# How a Nanobody Reads Ribonuclease HII

Today's target is ribonuclease HII from Chlorobaculum tepidum. Nothing here comes from the bench: the structures and the binding outcomes alike are computational predictions.

Target sequence: MLSTDFEYPLWESLSQVCGIDEAGRGPLAGPVVAAAVVFPRHFRPTGIFAKLDDSKKLTAELRDELALAIRESAESWALGVVDAETIDRINILQATMLAMNLAVESLGSTPEFLLVDGNRFRPVLPIPYQTIVKGDSKVFSIAAASVLAKTHRDELMTTSAAEYPEYGFEVHFGYPTARHVEAIARHGRCAIHRQSFKLRKLGEK

Starting nanobody, numbered sequentially along the chain: EVQLVESGGGVVQPGGSLRLSCVASRIIPPSIAMAWYRQTPGNQRDWLATIFQGGFTSYADSVKGRFTVSRDNAKNTVYLQMNSLRPEDTALYYCRDIENDYWGQGTLVTVSS

Predicted starting complex, target first:
């Protein structure tokens, strides 16, 4: 079970501590999605939150169940979504940072401290922050953000599968599986593919 | 393996001061969060202070204004400056690397006349 050991000392003097993570840096298609989550000061995770872990280790059913619990228990939460066209224009690193900042800006009030997954962050707002490598496996609120970002992105990709049924987005969510690469070879790229993400197996430069 | 080693404990009179040090057993990148705890016999470890990589610090109410946590990244050392010590501060003091979950073995502080 993930602890609140990072949040606990911050909650001694701050009331709004925000966890941030993204989903969708690796896929060939679709957006990158970031989530920002603020739990109530001195929140004590109980019940289903004992099962919160790295979102990739969770079953889809448990992840969806946790996403609901997170949205019900959080003081505030928000998402930032950056589409494939923007990713192509500014690259995935900058698009991820944009998504994270959009999520923070969408919270409705300004957090007093940010706990951010990864090793790099460029804040738009002058909020103190700490990046934490593999933070989604170490920090409760980052793990919660990971679940919200992953579940929302999977929903977006499932919706996209109806519009672009040739690629299997409902199964692989845009990741470069053999099925996805074969579909690109057969049908070409569609509008939500990241044109800047080149496939060497297909002779792309 | 990385091991944290506390030092600087001892016997001091009420109102006195001590400075505790915590050093990693080998040079490693500075942890993103280092903390001090204390434990009296028969009780759980109590959190006292945390220092983050960027310099943000936080303190438990029982020690705020009397204790100061600091770090010297070049020496891979974390300090706890304890001022205005009271008999109730008598305890075994531990440092912890919160990021990696390393603990020290503790250093004893005794406050008595």
């Amino acid at each position: 079970m993930l602890s609140t050991d990072f949040e606990y000392p911050l909650w001694e003097s701050l009331s709004q501590v925000c966890g941030i993570d993204e989903a969708g840096r690796g896929p060939l298609a679709g957006p990158v999605v970031a989530a920002a989550v603020v739990f109530p000061r001195h929140f004590r995770p109980t019940g289903i939150f004992a099962k919160l872990d790295d979102s990739k280790k969770l079953t889809a059913e448990l992840r969806d169940e946790l996403a609901l619990a997170i949205r019900e228990s959080a003081e505030s939460w928000a998402l930032g979504v950056v589409d494939a066209e923007t990713i192509d224009r500014i690259n995935i690193l900058q698009a991820t940072m944009l998504a994270m900042n959009l999520a923070v800006e969408s919270l409705g009030s300004t957090p007093e401290f940010l706990l951010v997954d990864g090793n790099r962050f460029r804040p738009v707002l002058p909020i103190p922050y700490q990046t934490i490598v593999k933070g989604d496996s170490k920090v409760f609120s980052i793990a919660a953000a990971s679940v919200l970002a992953k579940t929302h992105r999977d929903e977006l990709m499932t919706t996209s599968a109806a519009e672009y049924p040739e690629y299997g987005f409902e199964v692989h969510f845009g990741y470069p599986t053999a099925r996805h690469v074969e579909a690109i070879a057969r049908h070409g790229r569609c509008a939500i593919h990241r044109q800047s993400f080149k496939l060497r197996k297909l002779g792309e430069k | 393996e990385v091991q944290l080693v506390e030092s600087g404990g001892g016997v001091v009179q009420p109102g006195g001061s001590l400075r505790l040090s915590c050093v990693a057993s080998r040079i490693i990148p500075p942890s993103i969060a280092m903390a001090w705890y204390r434990q009296t016999p028969g009780n759980q470890r109590d959190w006292l202070a945390t220092i983050f990589q960027g310099g943000f610090t936080s303190y438990a109410d029982s020690v705020k204004g009397r204790f100061t946590v600091s770090r010297d990244n070049a020496k891979n050392t974390v300090y706890l400056q304890m001022n205005s010590l009271r008999p109730e501060d008598t305890a075994l003091y531990y440092c912890r690397d919160i990021e990696n979950d390393y603990w020290g073995q503790g250093t004893l502080v005794t406050v008595s006349s």

## CDR2 and the charged residue of CDR3

We begin in CDR2 of the binder, with the change F56→T. In the parent sequence, F56 sits against three nonpolar target residues, L10, L14 and F113. The design is predicted to bind far more weakly, so the parent sequence stays as it is. The model no longer places the interface with confidence, which leaves us no new contacts to read. A likely reason is that threonine, small and partly polar, cannot replace the greasy surface of a phenylalanine here.

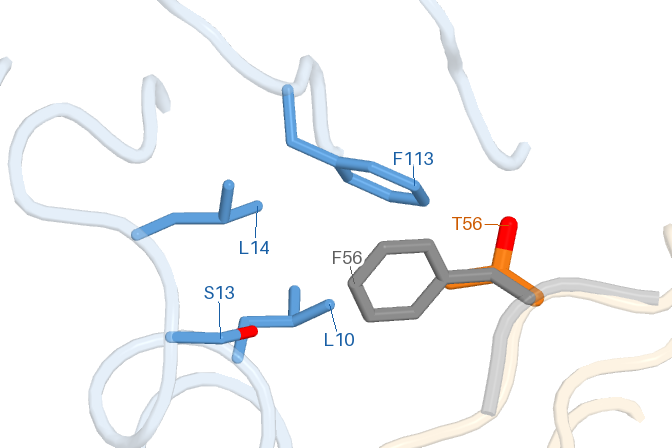
F56→T, with the old side chain in gray, the new one in orange and target residues L10, S13, L14 and F113 in blue. In every panel, a dashed line is a polar contact in that particular model; the text goes by what most predictions agree on, which may be fewer bonds.

Two positions along, the next design carries S58→V. The side chain of S58 hydrogen-bonds to the backbone of the target's P9 and also rests against that proline. Predicted affinity decreases sharply, and the change is dropped. Again there is no trustworthy placement to inspect. Valine is close to serine in size but has no hydroxyl, so the loss of that hydrogen bond is a reasonable suspect.

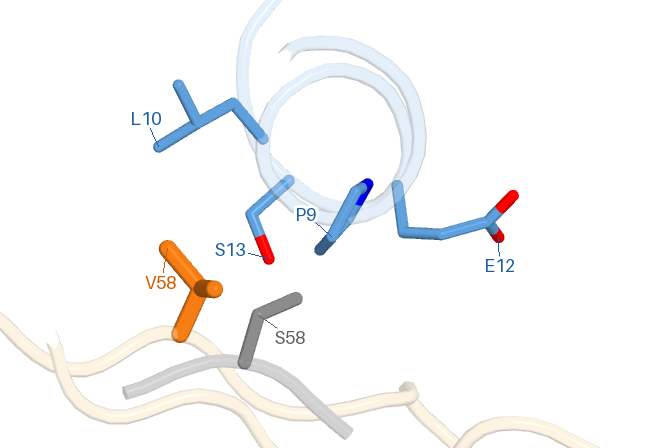
S58→V, shown with target residues P9, L10, E12 and S13.

Now to CDR3, and R96→K. R96 forms a salt bridge with D5 of the target. This design comes out level with the parent sequence in the prediction, and the parent is kept. K96 makes the same salt bridge with D5. Both side chains are positively charged, and that shared charge is probably what matters to the acid across from them.

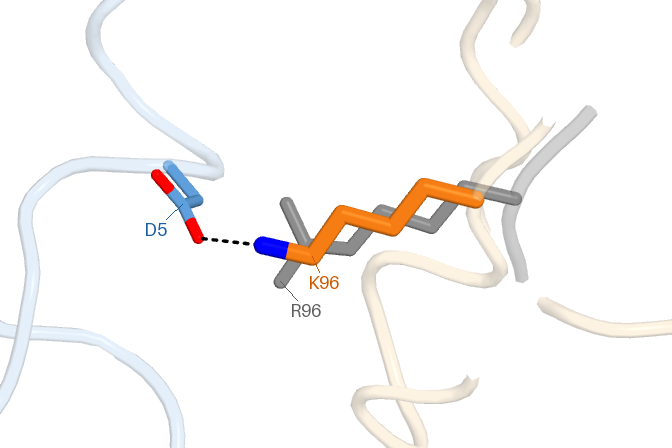
R96→K, shown with target residue D5.

Back in CDR2, the change is F52→A. F52 lies against P9 and L10 of the target. The design is a far poorer predicted binder, and the parent sequence holds. The model offers no reliable pose for A52. Alanine keeps the nonpolar character but gives up nearly all of the side chain, so lost hydrophobic contact is the simplest inference.

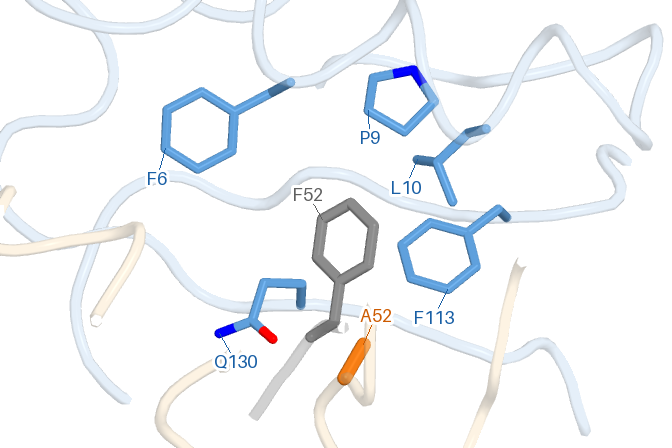
F52→A, shown with target residues F6, P9, L10, F113 and Q130.

Next door is Q53→F. The parent's Q53 hydrogen-bonds to Q130 of the target. The design falls behind in the prediction, plainly though not as steeply as the alanine at 52, and it is set aside. F53 has no confident placement. Phenylalanine's side chain cannot hydrogen-bond as glutamine's does, which may leave the polar Q130 without its partner.

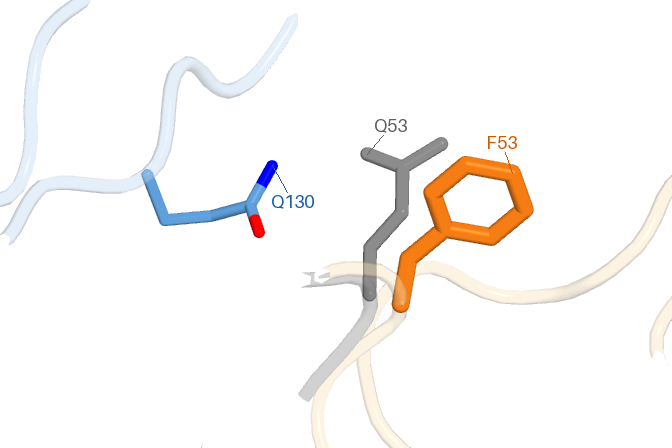
Q53→F, shown with target residue Q130.

The following design changes T50→D, also in CDR2. T50 touches the target's P9. By the model, this one is much less likely to bind, and the parent sequence is unchanged. With no dependable pose, the contacts cannot tell us why. One plausible cost is that of placing a negative charge beside a nonpolar proline.

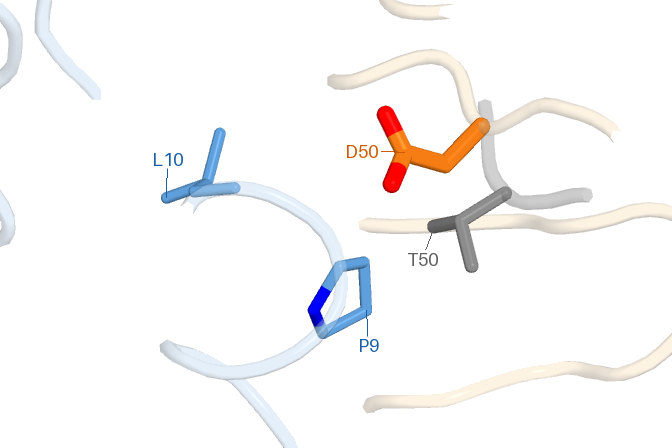
T50→D, shown with target residues P9 and L10.

We return to position 56 with F56→D. The phenylalanine is the one we met at the start, set against L10, L14 and F113. Predicted affinity decreases by a wide margin, and the change is not kept. The model cannot settle on a placement for D56. An acid is badly matched to a nonpolar patch, which agrees with the poor showing of threonine at the same position.

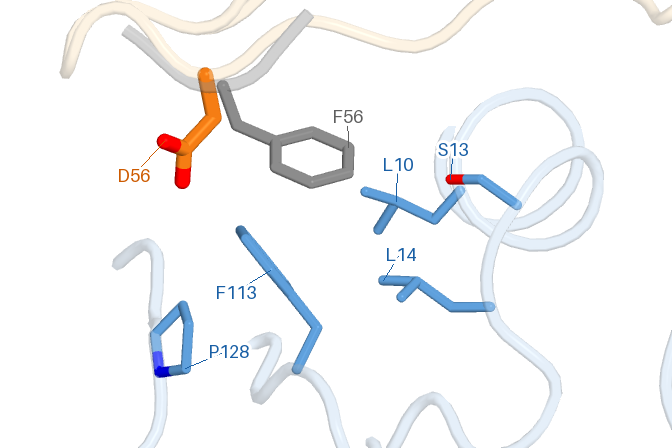
F56→D, shown with target residues L10, S13, L14, F113 and P128.

Position 58 also comes round again, this time as S58→Y. The serine being replaced hydrogen-bonds to the backbone of P9 and rests on its ring. The design is predicted to bind far more weakly than the parent sequence, which carries on unaltered. No confident pose emerges for Y58. Tyrosine does have a hydroxyl, so having one is evidently not enough; its much larger side chain may simply not fit where a serine sat.

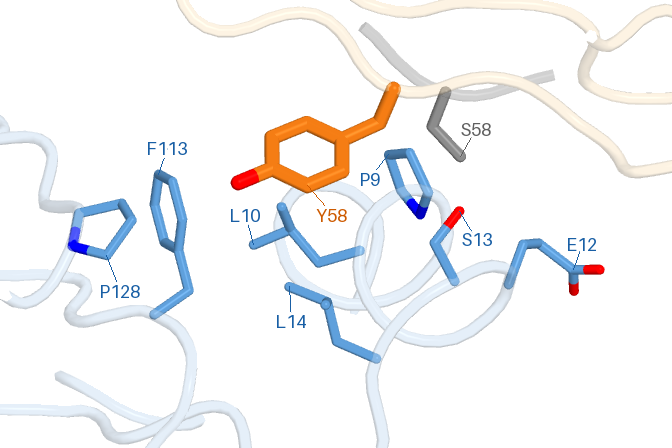
S58→Y, shown with target residues P9, L10, E12, S13, L14, F113 and P128.

## CDR1, position 33

We move to CDR1 and the change A33→P. The alanine makes one contact, against F6 of the target. This design is a far better predicted binder, and it becomes the new parent sequence, with P33 carried forward. P33 touches both F6 and Q130. Elsewhere, the backbone of S31 gains a hydrogen bond to Q130, and F52 reaches F113 and Q130; in exchange, I32 lets go of Q130 and T50 of P9. Proline offers more nonpolar surface than alanine, which may suit F6, though the shifts around it could contribute as well.

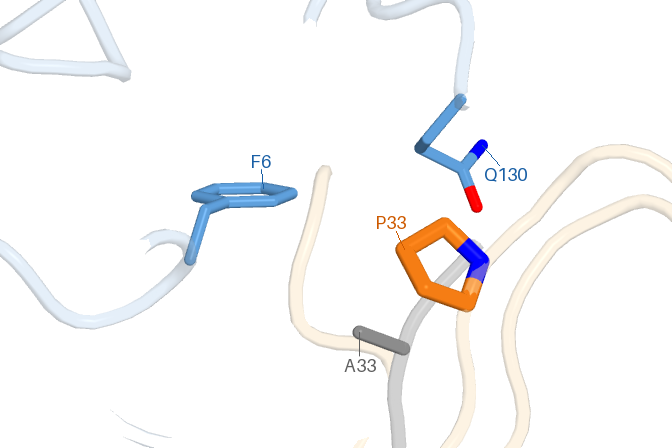
A33→P, shown with target residues F6 and Q130.

## CDR3, positions 99 and 98

In CDR3, the change is E99→W. In the current parent sequence, E99 is busy: it forms a salt bridge with the target's K138, its backbone hydrogen-bonds to K138, its side chain hydrogen-bonds to the backbone of V133, and it rests on I132 and K138. The design comes out far behind in the prediction, so E99 stays. W99 still touches I132 and K138, adds V133 and keeps the hydrogen bond to V133's backbone, but both the salt bridge and the backbone hydrogen bond to K138 are gone. F56 picks up P128, while F52 loses P9. Tryptophan is uncharged, so the unanswered positive charge on K138 is a likely part of the cost.

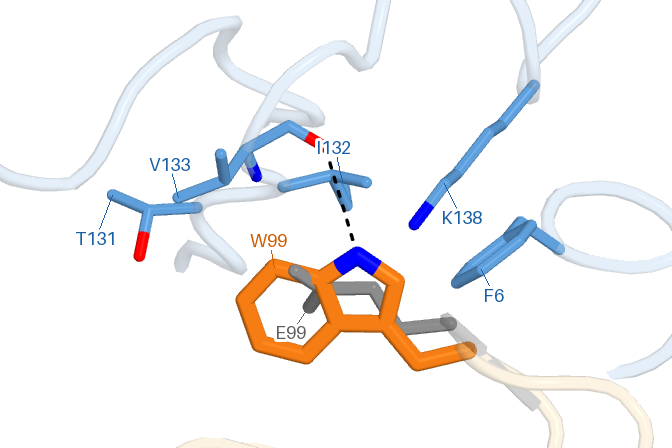
E99→W, shown with target residues F6, T131, I132, V133 and K138.

One residue back sits I98→L. I98 lies against F6 of the target. Predicted affinity increases, a plain gain rather than a large one, and L98 joins P33 in the parent sequence. L98 touches D5 as well as F6. Yet other contacts disappear: F52 and S58 no longer rest on P9, and E99 loses its hydrogen bond to the backbone of V133. Leucine and isoleucine match in size and polarity, so the contact list does not really explain this improvement.

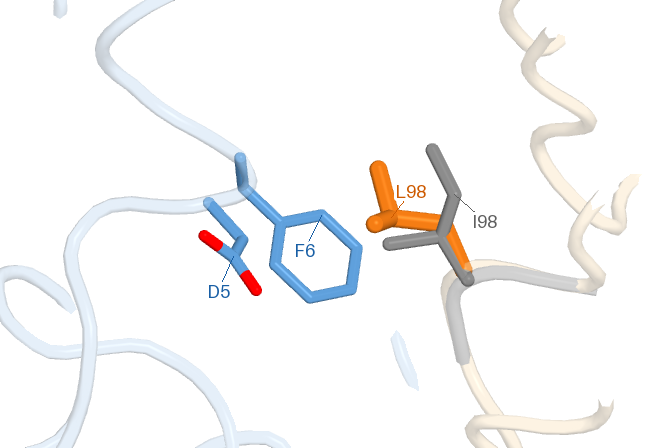
I98→L, shown with target residues D5 and F6.

## CDR2, position 58

The next design makes the change S58→D. In the updated parent sequence, S58 keeps its hydrogen bond to the backbone of P9. The model rates this design much less likely to bind, and serine remains. This time there is a pose to read: D58 hydrogen-bonds to the backbone of L10 and to S13. Q53 also gains T131, and E99 regains the backbone of V133, while W47 loses Y8. So new hydrogen bonds do not rescue it. The binder's D61 already sits close to the target's E12, and another acid in this neighbourhood may add to the repulsion.

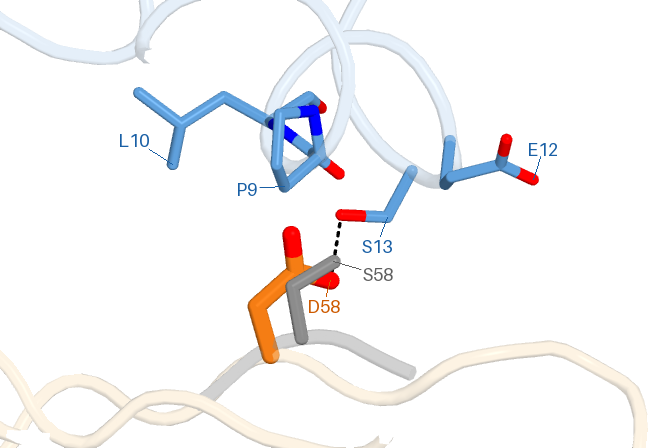
S58→D, shown with target residues P9, L10, E12 and S13.

At the same position we now have S58→T, replacing the same serine and its hydrogen bond to P9's backbone. The prediction finds hardly any difference, and the parent sequence is retained. T58 keeps the hydrogen bond and also touches P9 and L10. Threonine is small and uncharged and carries a hydroxyl, as serine does, which fits its being tolerated where valine, tyrosine and aspartate are not.

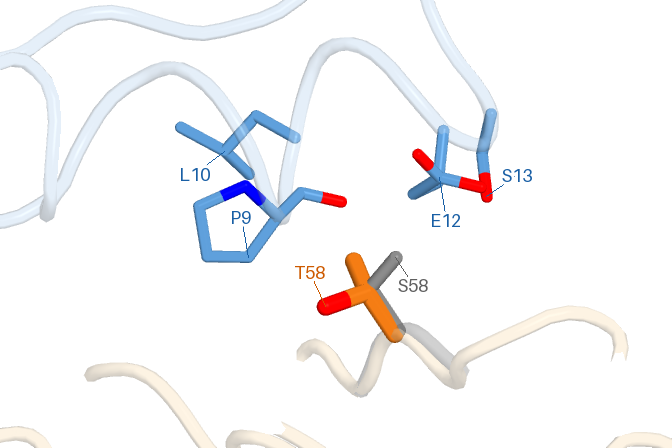
S58→T, shown with target residues P9, L10, E12 and S13.

## CDR1, the proline at 33

Here the change is P33→R, at the CDR1 position that rests against F6 and Q130. The design is predicted to bind far more weakly, and P33 stays. The model gives no confident pose for R33. A long, charged side chain is a poor match for the aromatic, nonpolar F6, at least if it must occupy the proline's place.

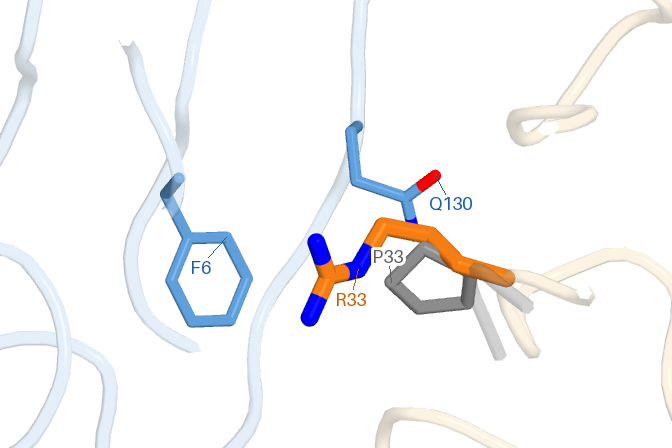
P33→R, shown with target residues F6 and Q130.

## CDR2, position 56

Back to the phenylalanine, with F56→L. In the current parent sequence, F56 touches L10, L14, F113 and P128. The design is a poorer predicted binder, and the change goes no further. L56 keeps only F113. S58 gains P9 and E99 regains the backbone of V133, without making up the difference. Leucine is nonpolar but smaller and not aromatic, so it probably covers less of this patch.

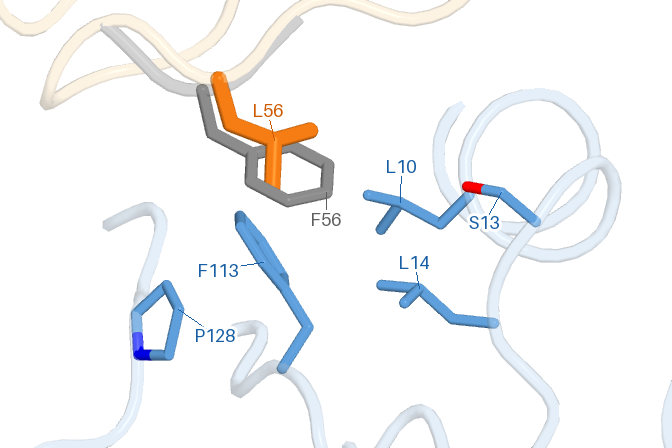
F56→L, shown with target residues L10, S13, L14, F113 and P128.

Then F56→M, set against the same four contacts. This design, too, falls behind the parent sequence, which is kept. M56 holds on to L10, L14 and F113 and gives up only P128, with the same gains at S58 and E99. Keeping most of the contacts is not enough, which hints that the aromatic ring itself has value here.

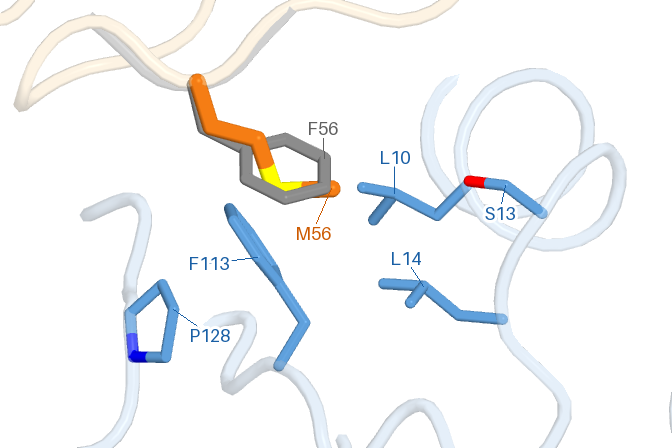
F56→M, shown with target residues L10, S13, L14, F113 and P128.

And F56→I, again replacing the ring that touches L10, L14, F113 and P128. Predicted affinity decreases, and F56 remains in place. I56 retains F113 and P128 but loses both leucines, while S58 and E99 make the same gains as before. Isoleucine, like leucine and methionine, is greasy but lacks the aromatic ring.

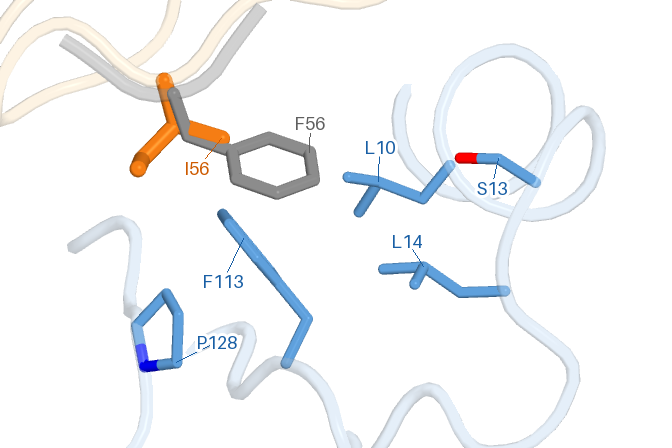
F56→I, shown with target residues L10, S13, L14, F113 and P128.

## The whole interface

The best design overall is the starting nanobody with two changes, A33→P and I98→L, and it is predicted to bind far more tightly than the start.

Final sequence: EVQLVESGGGVVQPGGSLRLSCVASRIIPPSIPMAWYRQTPGNQRDWLATIFQGGFTSYADSVKGRFTVSRDNAKNTVYLQMNSLRPEDTALYYCRDLENDYWGQGTLVTVSS

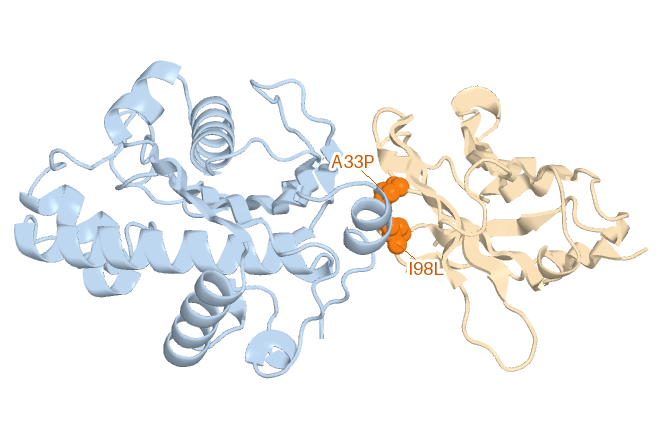
The whole final complex, with the target in pale blue, the binder in pale orange and the side chains that differ from the start as orange spheres.

So what does this target want from a binder? The predictions favor a large aromatic side chain at 56, against L10, L14, F113 and P128: smaller nonpolar residues cost something, and threonine or an acid costs far more. At 52 they favor keeping phenylalanine over alanine. Position 58 wants something small, uncharged and bearing a hydroxyl, serine or threonine, near P9. Position 53 does better with glutamine than phenylalanine facing Q130, and an acid at 50 is best avoided.

In CDR1, proline at 33 suits F6 and Q130 better than alanine, and much better than arginine. In CDR3, a positive charge at 96 answers D5, whether from arginine or lysine. Leucine is preferred to isoleucine at 98, for reasons the contacts leave open. Glutamate at 99 beats tryptophan, though the final model no longer shows its salt bridge with K138, only contact with I132 and a backbone hydrogen bond to K138, so the role of its charge is less certain. In short, the predictions favor aromatic and nonpolar surface over the greasy patch, modest polar groups at its edge, and charge only where the target offers its opposite.